Designing a nanobody against a bacterial DUF3221 protein

The target is a bacterial DUF3221 domain-containing protein, and the sequence used here may be a single domain of it.

Target sequence: MIPVFALCLLAACSARKEATRPLTPGVEVVQCTLASNREFVGVLFRTTGPERYDPERMEAYLIDEATGEKYPVVRLQRIGRIAEFTTPGEKGVHHVMFRNREGKLKVGSYVTVVIGPGRQERVLIGE

Starting nanobody: EVQLVESGGGLVQAGGSLRLSCVASGIIFSDSFMAWYRQPPGNERDWVATILGSKGYYADSVKGRFTVSRDNAKNTLYLQMNSLEPEDTATYYCWDVGRDIWGQGTLVTVSS

Predicted structure:
């Protein structure tokens, strides 16, 4: 498997826009922890992108990095949104919950957080 | 049925303090994901503070002045508000994020 590694080291590693400038909006997870007696995983996050998020239609889920299993978002039924994107002020903090089906995710699990076009890998579920 | 009831609002002079309470009934008040929001008159609802696990997180406008805390034995979420400013005038709401339940709000008026 030479092509990918060699290409990264030789031709484009310096200032590669793929490594230094994401093509899609990202998320910055502030906290990821079990909530409501381990029934949910709560995530507090900021977005690094503008208003490209569509909270009423976008997908969100966790991926358990040990198993590949996906854990769906809990939608906020009263406002029809995945997260509170109308939170104002400074870059707003957003709140989202994911159903922890059968309690399989534990403190110490690593997950990939996917929220619309944003993605963050290697997120530790903490206390 | 599950309800959240805020209290502790009122009229206070600038520089003063208030402690808001949000009492939960009809649920087991564990280490839930909870937040405080406020709605200034004629404006949209703004994030104030969140408690997740045992840690509090705060909007920049209230850091150092407000403290969120929880007493699980009393099923109560608190917001301690110090060094109040007229810009803190709003109706304050508690929110149980996981259950998507809001309280009815408590009005805080800060006079100059």
């Amino acid at each position: 498997m030479i092509p990918v590694f060699a290409l990264c080291l030789l031709a484009a590693c310096s200032a590669r826009k793929e490594a230094t400038r994401p093509l899609t909006p990202g998320v910055e997870v502030v906290q990821c922890t079990l909530a409501s007696n381990r029934e949910f995983v709560g995530v507090l996050f900021r977005t690094t992108g503008p208003e490209r998020y569509d909270p009423e239609r976008m997908e969100a889920y966790l991926i358990d990095e040990a198993t590949g299993e996906k854990y769906p978002v809990v939608r906020l039924q009263r406002i029809g949104r995945i997260a509170e994107f109308t939170t104002p002020g400074e870059k707003g903090v957003h709140h989202v919950m994911f159903r922890n089906r059968e309690g399989k995710l534990k403190v110490g699990s690593y997950v990939t957080v996917v929220i619309g076009p944003g993605r963050q890998e290697r997120v530790l579920i903490g206390e | 049925e599950v309800q959240l009831v805020e209290s502790g609002g009122g009229l206070v002079q600038a520089g003063g303090s208030l402690r808001l309470s949000c009492v939960a009934s009809g649920i087991i008040f564990s280490d839930s994901f909870m937040a405080w929001y406020r709605q200034p008159p004629g404006n949209e609802r703004d994030w104030v503070a969140t408690i997740l696990g045992s840690k509090g997180y705060y909007a920049d406008s209230v850091k150092g002045r407000f403290t969120v805390s929880r007493d699980n034995a009393k099923n109560t979420l608190y917001l301690q508000m110090n060094s109040l400013e007229p810009e803190d005038t709003a109706t304050y709401y508690c929110w149980d994020v996981g259950r998507d339940i809001w309280g009815q709000g408590t009005l805080v008026t800060v006079s100059s």

The site lies mostly on the target's β-strands, which present polar Gln31, Thr33 and His95 alongside Gly42 and hydrophobic Val43, Leu44 and Met97. Target loops add Ser36, Leu76, Arg78 and Val93, and a helix adds Glu84. All structures and binding effects described here are computed predictions, not experimental results.

Each design makes one or more replacements in the template, meaning the best nanobody so far. Both chains are numbered sequentially, without an antibody numbering scheme, and CDR1, CDR2 and CDR3 are the binder's variable loops.

1. Q: What does W95S in CDR3 do to the starting nanobody?
A: The predicted effect is negative. The binder's Trp95 rests against target Glu84 and His95, and with serine there the nanobody cannot be placed reliably. A small hydroxyl side chain probably cannot cover the surface that the broad indole ring does.

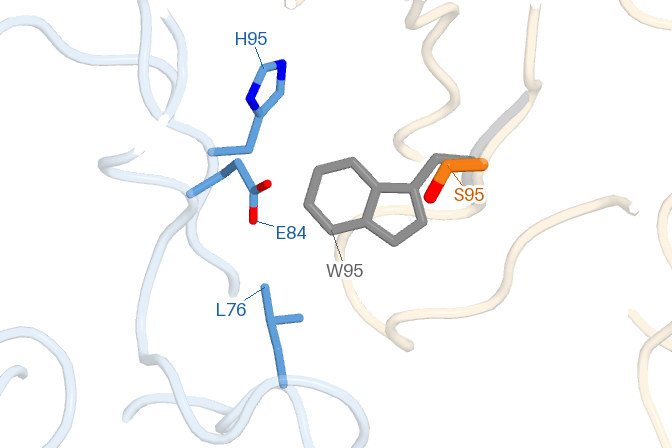
W95S is overlaid on the template's pose near target Leu76, Glu84 and His95, with the old side chain gray, the new one orange and target residues blue. The close-ups each come from a single predicted structure, whose polar contacts are dashed; the text follows the consensus of the predictions, so the two can differ.

2. Q: How do D31E, L52A, Y57R and I101S fare together?
A: They bring a predicted loss, with no dependable pose. In the template's CDR2, Leu52 lies against target Gln31 and Thr33, while Tyr57 meets target Val30 and Leu44 and hydrogen-bonds to Gln31. Losing that packing is a plausible cause, although no replacement is tested separately.

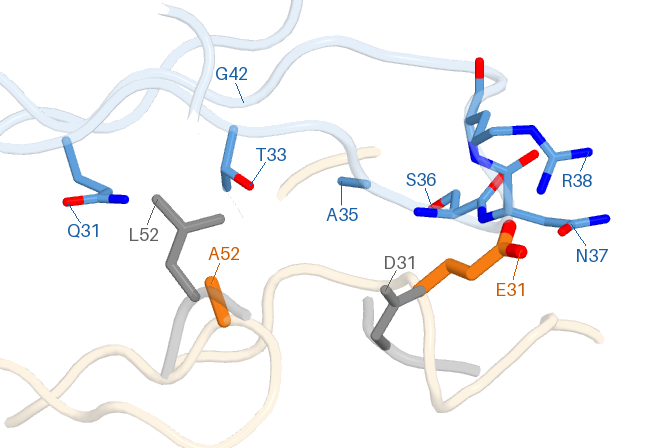
D31E and L52A appear on the template's pose with target Gln31, Thr33 and Ser36.

3. Q: What follows from S32Q, G53Q, A59N and D100Y?
A: The modelled interface deteriorates, and its geometry becomes uncertain. Binder Ser32 and Gly53 only graze target Ser36 and Thr33, respectively, while binder Asp100 contacts target Leu76 and makes a backbone hydrogen bond to Arg78. Every replacement adds bulk, so crowding is possible.

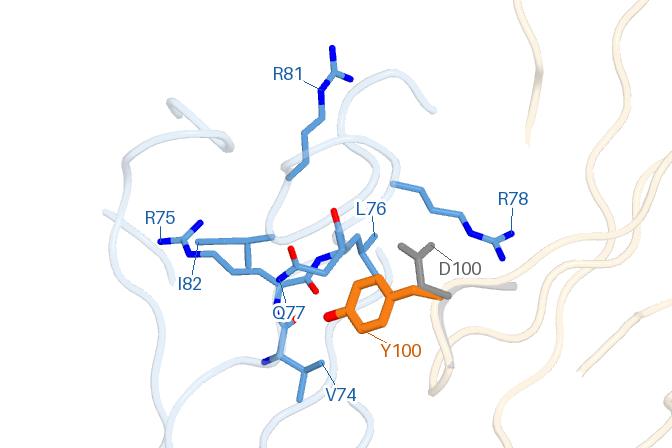
D100Y is set on the template's pose beside target Leu76, Gln77 and Arg78.

4. Q: What is the effect of F33V in CDR1?
A: This is a predicted loss. The binder's Phe33 sits over target Gly42, Val43, His95 and Met97, where glycine's lack of a side chain may leave room for a ring. Valine is probably too short to span this patch, and the design finds no clear placement.

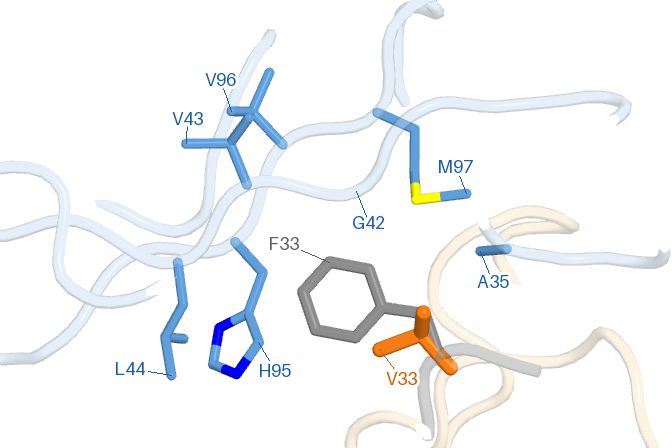
F33V is shown on the template's pose with target Gly42, Val43, His95 and Met97.

5. Q: How does the binder respond to D100E in CDR3?
A: The predicted effect is negative. Binder Asp100 lies against the target's Leu76 and Arg78 loop, whereas the glutamate design has no trustworthy pose. Since the charge is preserved, side-chain length or local loop shape may be what matters.

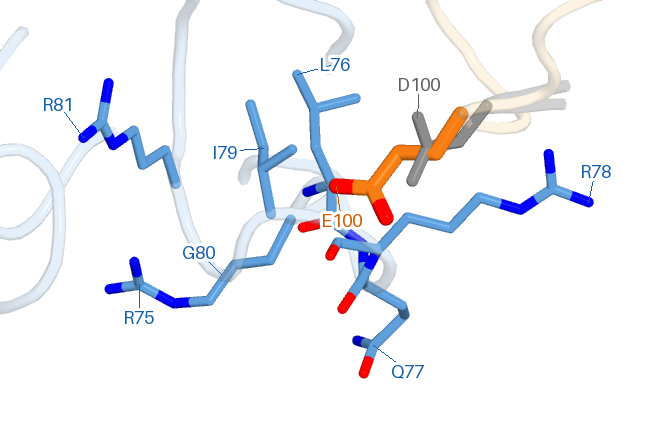
D100E is overlaid on the template near target Leu76, Arg78 and Arg81.

6. Q: What happens with V97A, also in CDR3?
A: The modelled interface deteriorates. The binder's Val97 leans on target His95, and trimming it to alanine presumably removes some of that nonpolar contact. The new complex is too uncertain to confirm this.

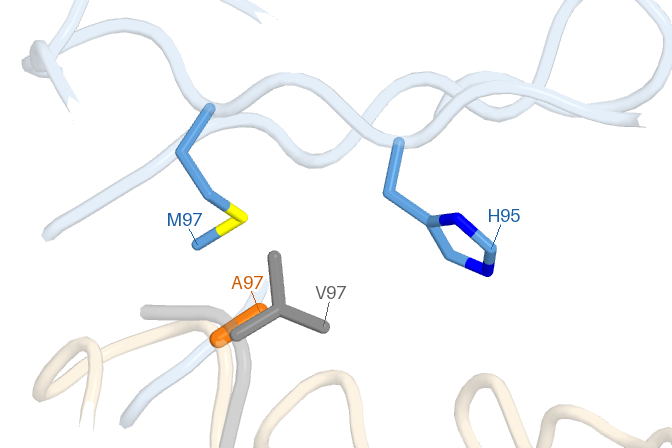
V97A appears on the template's pose beside target His95 and Met97.

7. Q: What results from combining F33L, L52I, Y57I and D100S?
A: The result is a predicted loss without a settled pose. All the original residues touch the target, with binder Phe33, Leu52 and Tyr57 lying across its strands. Those positions stay hydrophobic, which hints that shape matters, but the replacement of binder Asp100 could also be responsible.

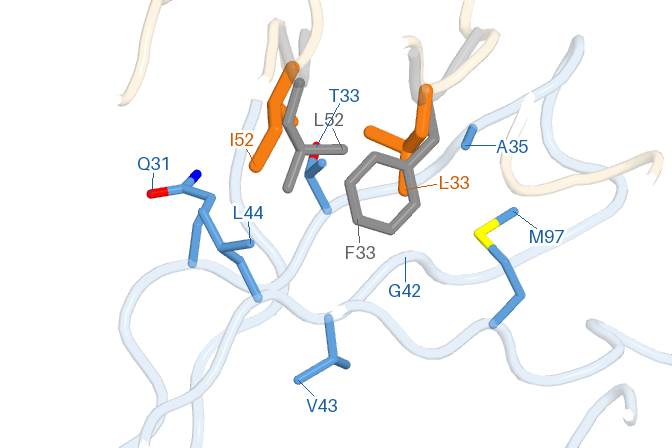
F33L and L52I are set on the template's pose with target Gln31, Thr33, Gly42 and Met97.

8. Q: What does R99S in CDR3 do?
A: It gives a large predicted gain, and this design becomes the template. Binder Arg99 has no steady target contact, and the new serine merely brushes target Gln77, but binder Val97 now also reaches target Met97. Removing a long, positive side chain may let CDR3 settle, or may ease repulsion from target Arg78 and Arg81.

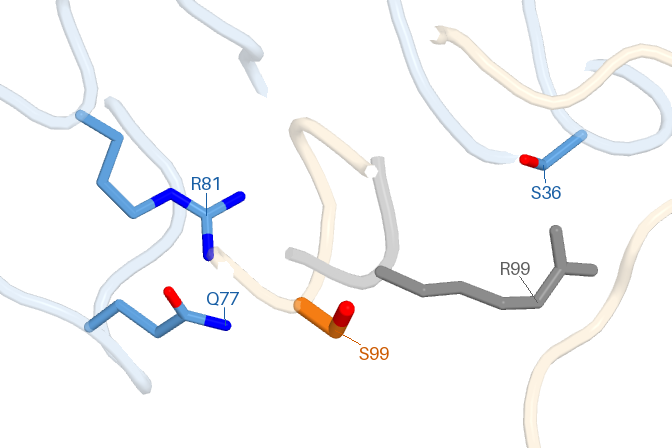
R99S is shown with target Ser36, Gln77 and Arg81.

9. Q: How does a design with S30F, S32N, T50I and S54Y compare?
A: The predicted effect is strongly negative, and no reliable complex emerges. The replaced serines touch the target only lightly, but binder Thr50 in CDR2 packs against target Leu44 and His95 and hydrogen-bonds to the latter. Isoleucine lacks the hydroxyl, making it one suspect among these replacements.

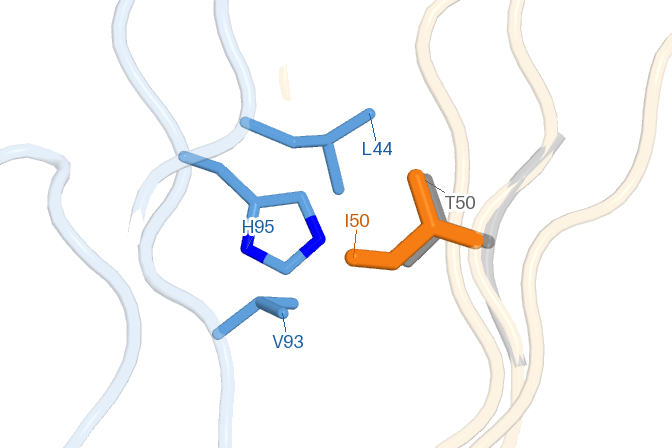
T50I is overlaid on the template near target Leu44, Val93 and His95.

10. Q: What is the outcome of K55R in CDR2?
A: On this template it is a large predicted loss. Binder Lys55 just skims target Gln31, and arginine keeps the positive charge, yet the design cannot be placed with confidence. The contacts do not explain this result.

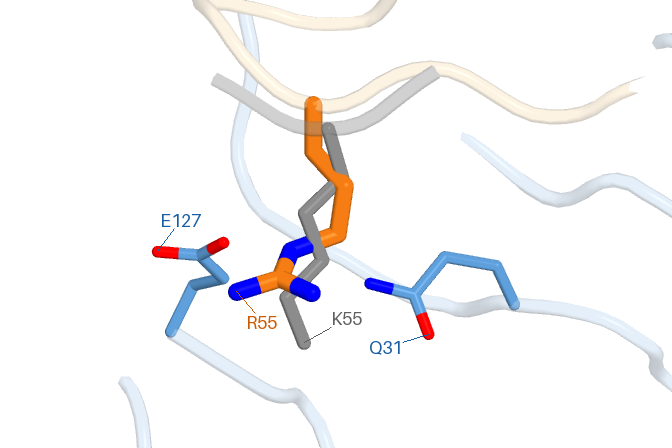
K55R appears on the template's pose with target Gln31 and Glu127.

11. Q: How does S32A in CDR1 affect the complex?
A: The modelled interface deteriorates sharply. Binder Ser32 grazes target Ser36, whereas alanine makes no steady contact and the pose shifts. Binder Asp31 loses the backbone-to-backbone hydrogen bond it makes with target Ser36 in the template, and binder Phe33 leaves target Val43. The serine hydroxyl may therefore help hold CDR1 in shape.

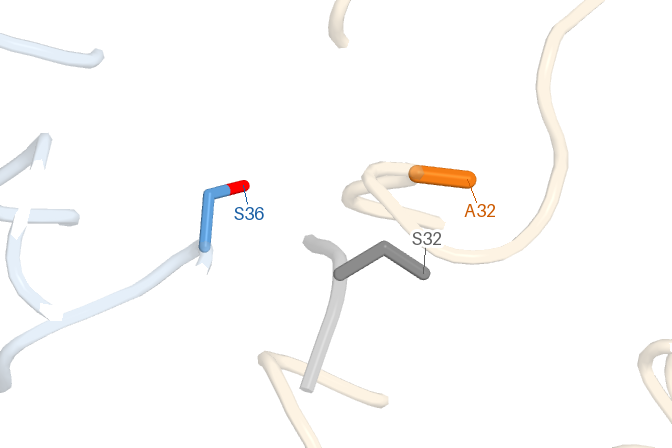
S32A is shown beside target Ser36.

12. Q: What comes of T50E in CDR2?
A: A large predicted loss follows, leaving the pose unresolved. Binder Thr50 offers both a methyl group and a hydroxyl, suiting target Leu44 and His95. Glutamate is longer and charged, and probably fits this partly hydrophobic spot poorly.

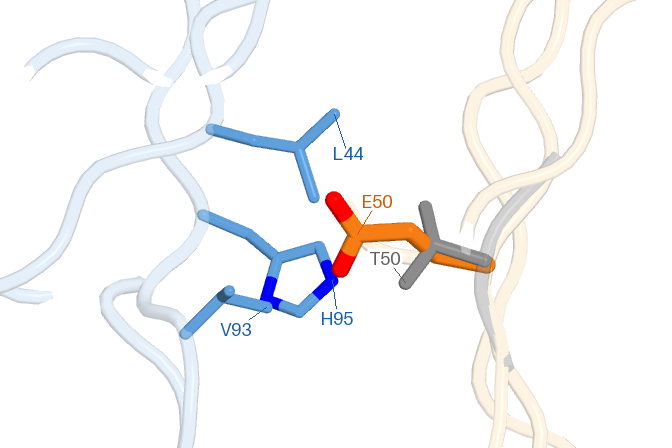
T50E is set on the template's pose near target Leu44, Val93 and His95.

13. Q: What about D100W in CDR3?
A: Its predicted effect is strongly negative. In this template binder Asp100 only brushes target Gln77, so lost packing explains little, and the tryptophan design has no dependable pose. A short acidic residue may suit the shape of CDR3 and the arginine-bearing target loop nearby.

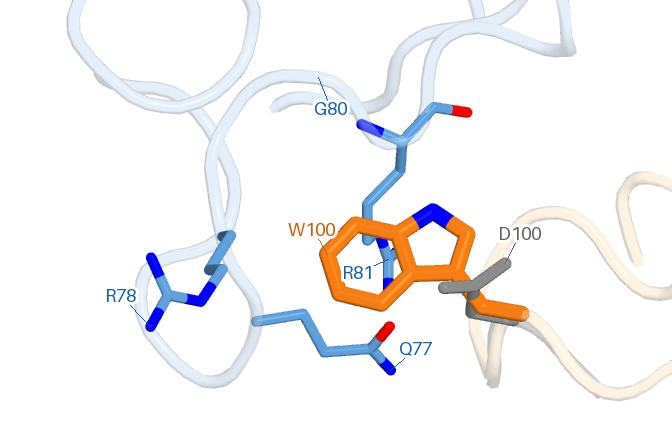
D100W is overlaid on the template beside target Gln77, Arg78 and Arg81.

14. Q: How do D31N, F33M, K55Q and G98S perform as a set?
A: They produce a large predicted loss and an uncertain placement. Binder Asp31 bonds to target Ser36 through backbone atoms, which asparagine retains, and binder Lys55 and Gly98 make only marginal contact. Exchanging the binder's well-packed Phe33 ring for flexible methionine is a likely contributor, though it is not isolated.

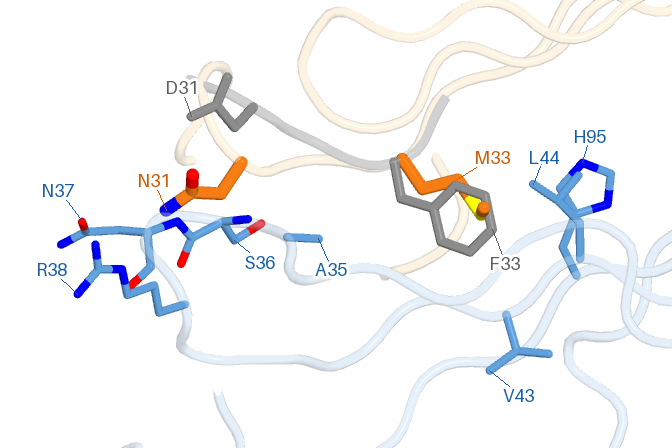
F33M and D31N appear on the template's pose with target Ser36, Val43, Leu44 and His95.

15. Q: What does S30K in CDR1 bring?
A: The predicted effect is positive, and S30K joins R99S in the template. Like the serine before it, binder Lys30 only grazes target Ser36 and Asn37, so the contacts offer no explanation.

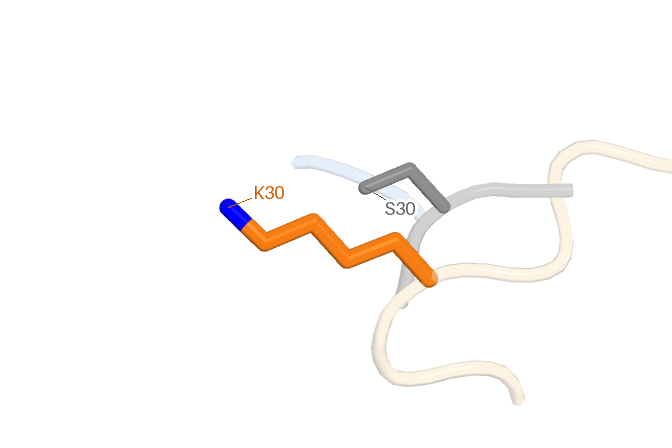
S30K is shown with no target residue close enough to be drawn.

16. Q: What happens when F29L, K55R, Y57N and G98A are combined?
A: The modelled interface improves, and all four enter the template. Binder Arg55 packs against target Gln31, where Lys55 has no steady contact in the preceding template. Binder Asn57 gives up tyrosine's packing against target Val30 and Gln31 but keeps the Gln31 hydrogen bond and Leu44 contact. Binder Ala98 rests on target Met97, which glycine only skims, while position 29 stays off the interface. Elsewhere, binder Leu52 gains a backbone hydrogen bond to target Gln31, and binder Ile28 loses contact with target Ser36. No single replacement can take the credit, and the contrast with design 10 suggests that K55R depends on its surroundings.

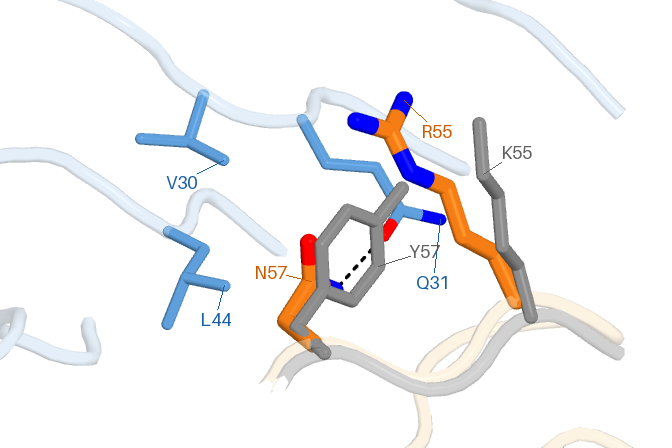
Y57N and K55R are shown with target Val30, Gln31 and Leu44.

17. Q: What is the effect of S32H, F33L, W95T and V97Q?
A: It is a large predicted loss, with no reliable pose. In the template, binder Phe33, Trp95 and Val97 gather around target His95, and the phenylalanine and valine also meet target Met97. Smaller or more polar side chains probably loosen this cluster, and the new histidine may disturb CDR1.

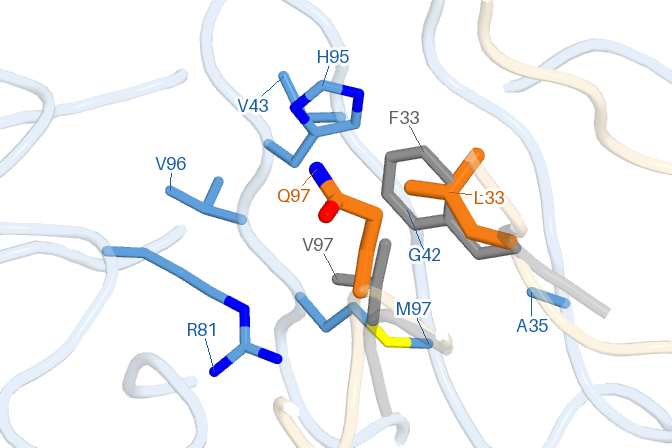
F33L and V97Q are overlaid on the template near target Gly42, His95 and Met97.

18. Q: How does a design carrying L52F, V97D, S99D and D100N fare?
A: The modelled interface deteriorates greatly, and the new contacts cannot be determined. Binder Leu52 fits against target Gln31, Thr33 and Gly42, where phenylalanine may be too large. V97D would put a charge beside target Met97, while D100N removes one beside target Arg78. Any of the replacements could contribute.

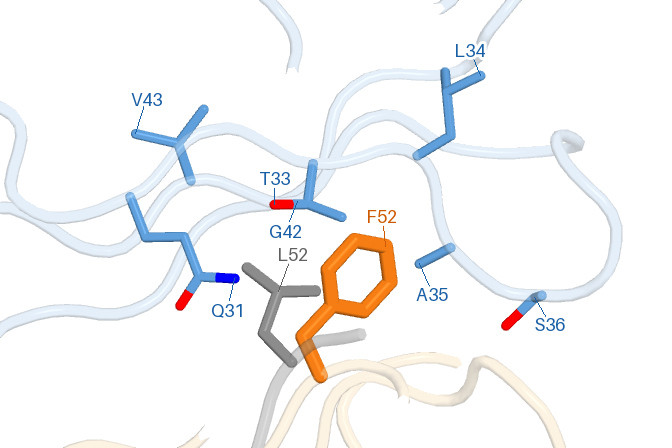
L52F is set on the template's pose with target Gln31, Thr33 and Gly42.

19. Q: What does T50W in CDR2 do?
A: The predicted effect is strongly negative, and the nanobody has no clear placement. Tryptophan removes binder Thr50's hydroxyl and probably crowds target Leu44 and His95. Together with T50E, this suggests a position suited to a compact hydrogen-bonding residue.

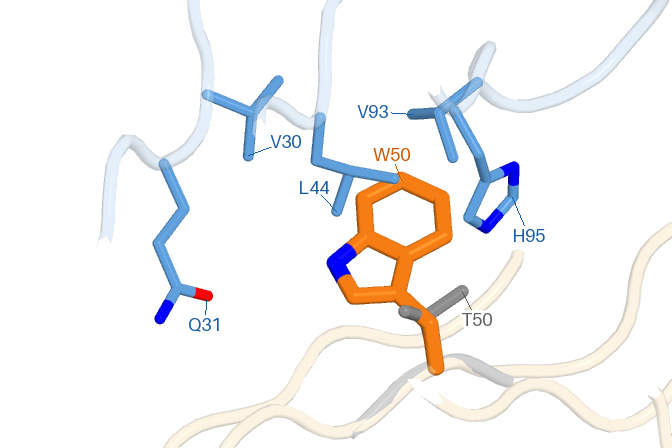
T50W appears on the template's pose near target Leu44, Val93 and His95.

The best design overall is design 16, a large predicted gain over the start, with a confidently modelled interface. It carries F29L, S30K, K55R, Y57N, G98A and R99S.

Final nanobody: EVQLVESGGGLVQAGGSLRLSCVASGIILKDSFMAWYRQPPGNERDWVATILGSRGNYADSVKGRFTVSRDNAKNTLYLQMNSLEPEDTATYYCWDVASDIWGQGTLVTVSS

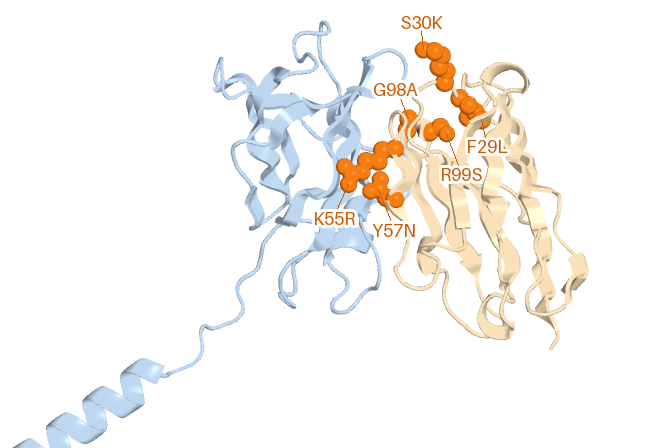
The whole final complex shows the target in pale blue and the binder in pale orange, with side chains that differ from the start as orange spheres.

For this target, the predictions favor aromatic and small nonpolar side chains around its His95 and Met97. The binder supplies the rings of Phe33 and Trp95, along with Val97 and Ala98. Its framework adds Tyr37 against target His95 and Trp47 against target Gly92 and Val93. At binder position 50 they favor compact threonine, which both touches target Leu44 and hydrogen-bonds to His95.

Around target Gln31, the favored binder combination is Leu52 for packing and a backbone hydrogen bond, Asn57 as a polar partner, and Arg55, which is favored only alongside its companion replacements. In CDR1, Ser32 appears to support the backbone bond from binder Asp31 to target Ser36. In CDR3, the predictions prefer small, neutral serine to arginine at position 99, and retain aspartate at 100 beside target Leu76 and Arg78. They argue against shrinking the binder's Phe33, Trp95 or Val97, enlarging its Thr50 or Asp100, or assuming that a lightly touching residue is free to change.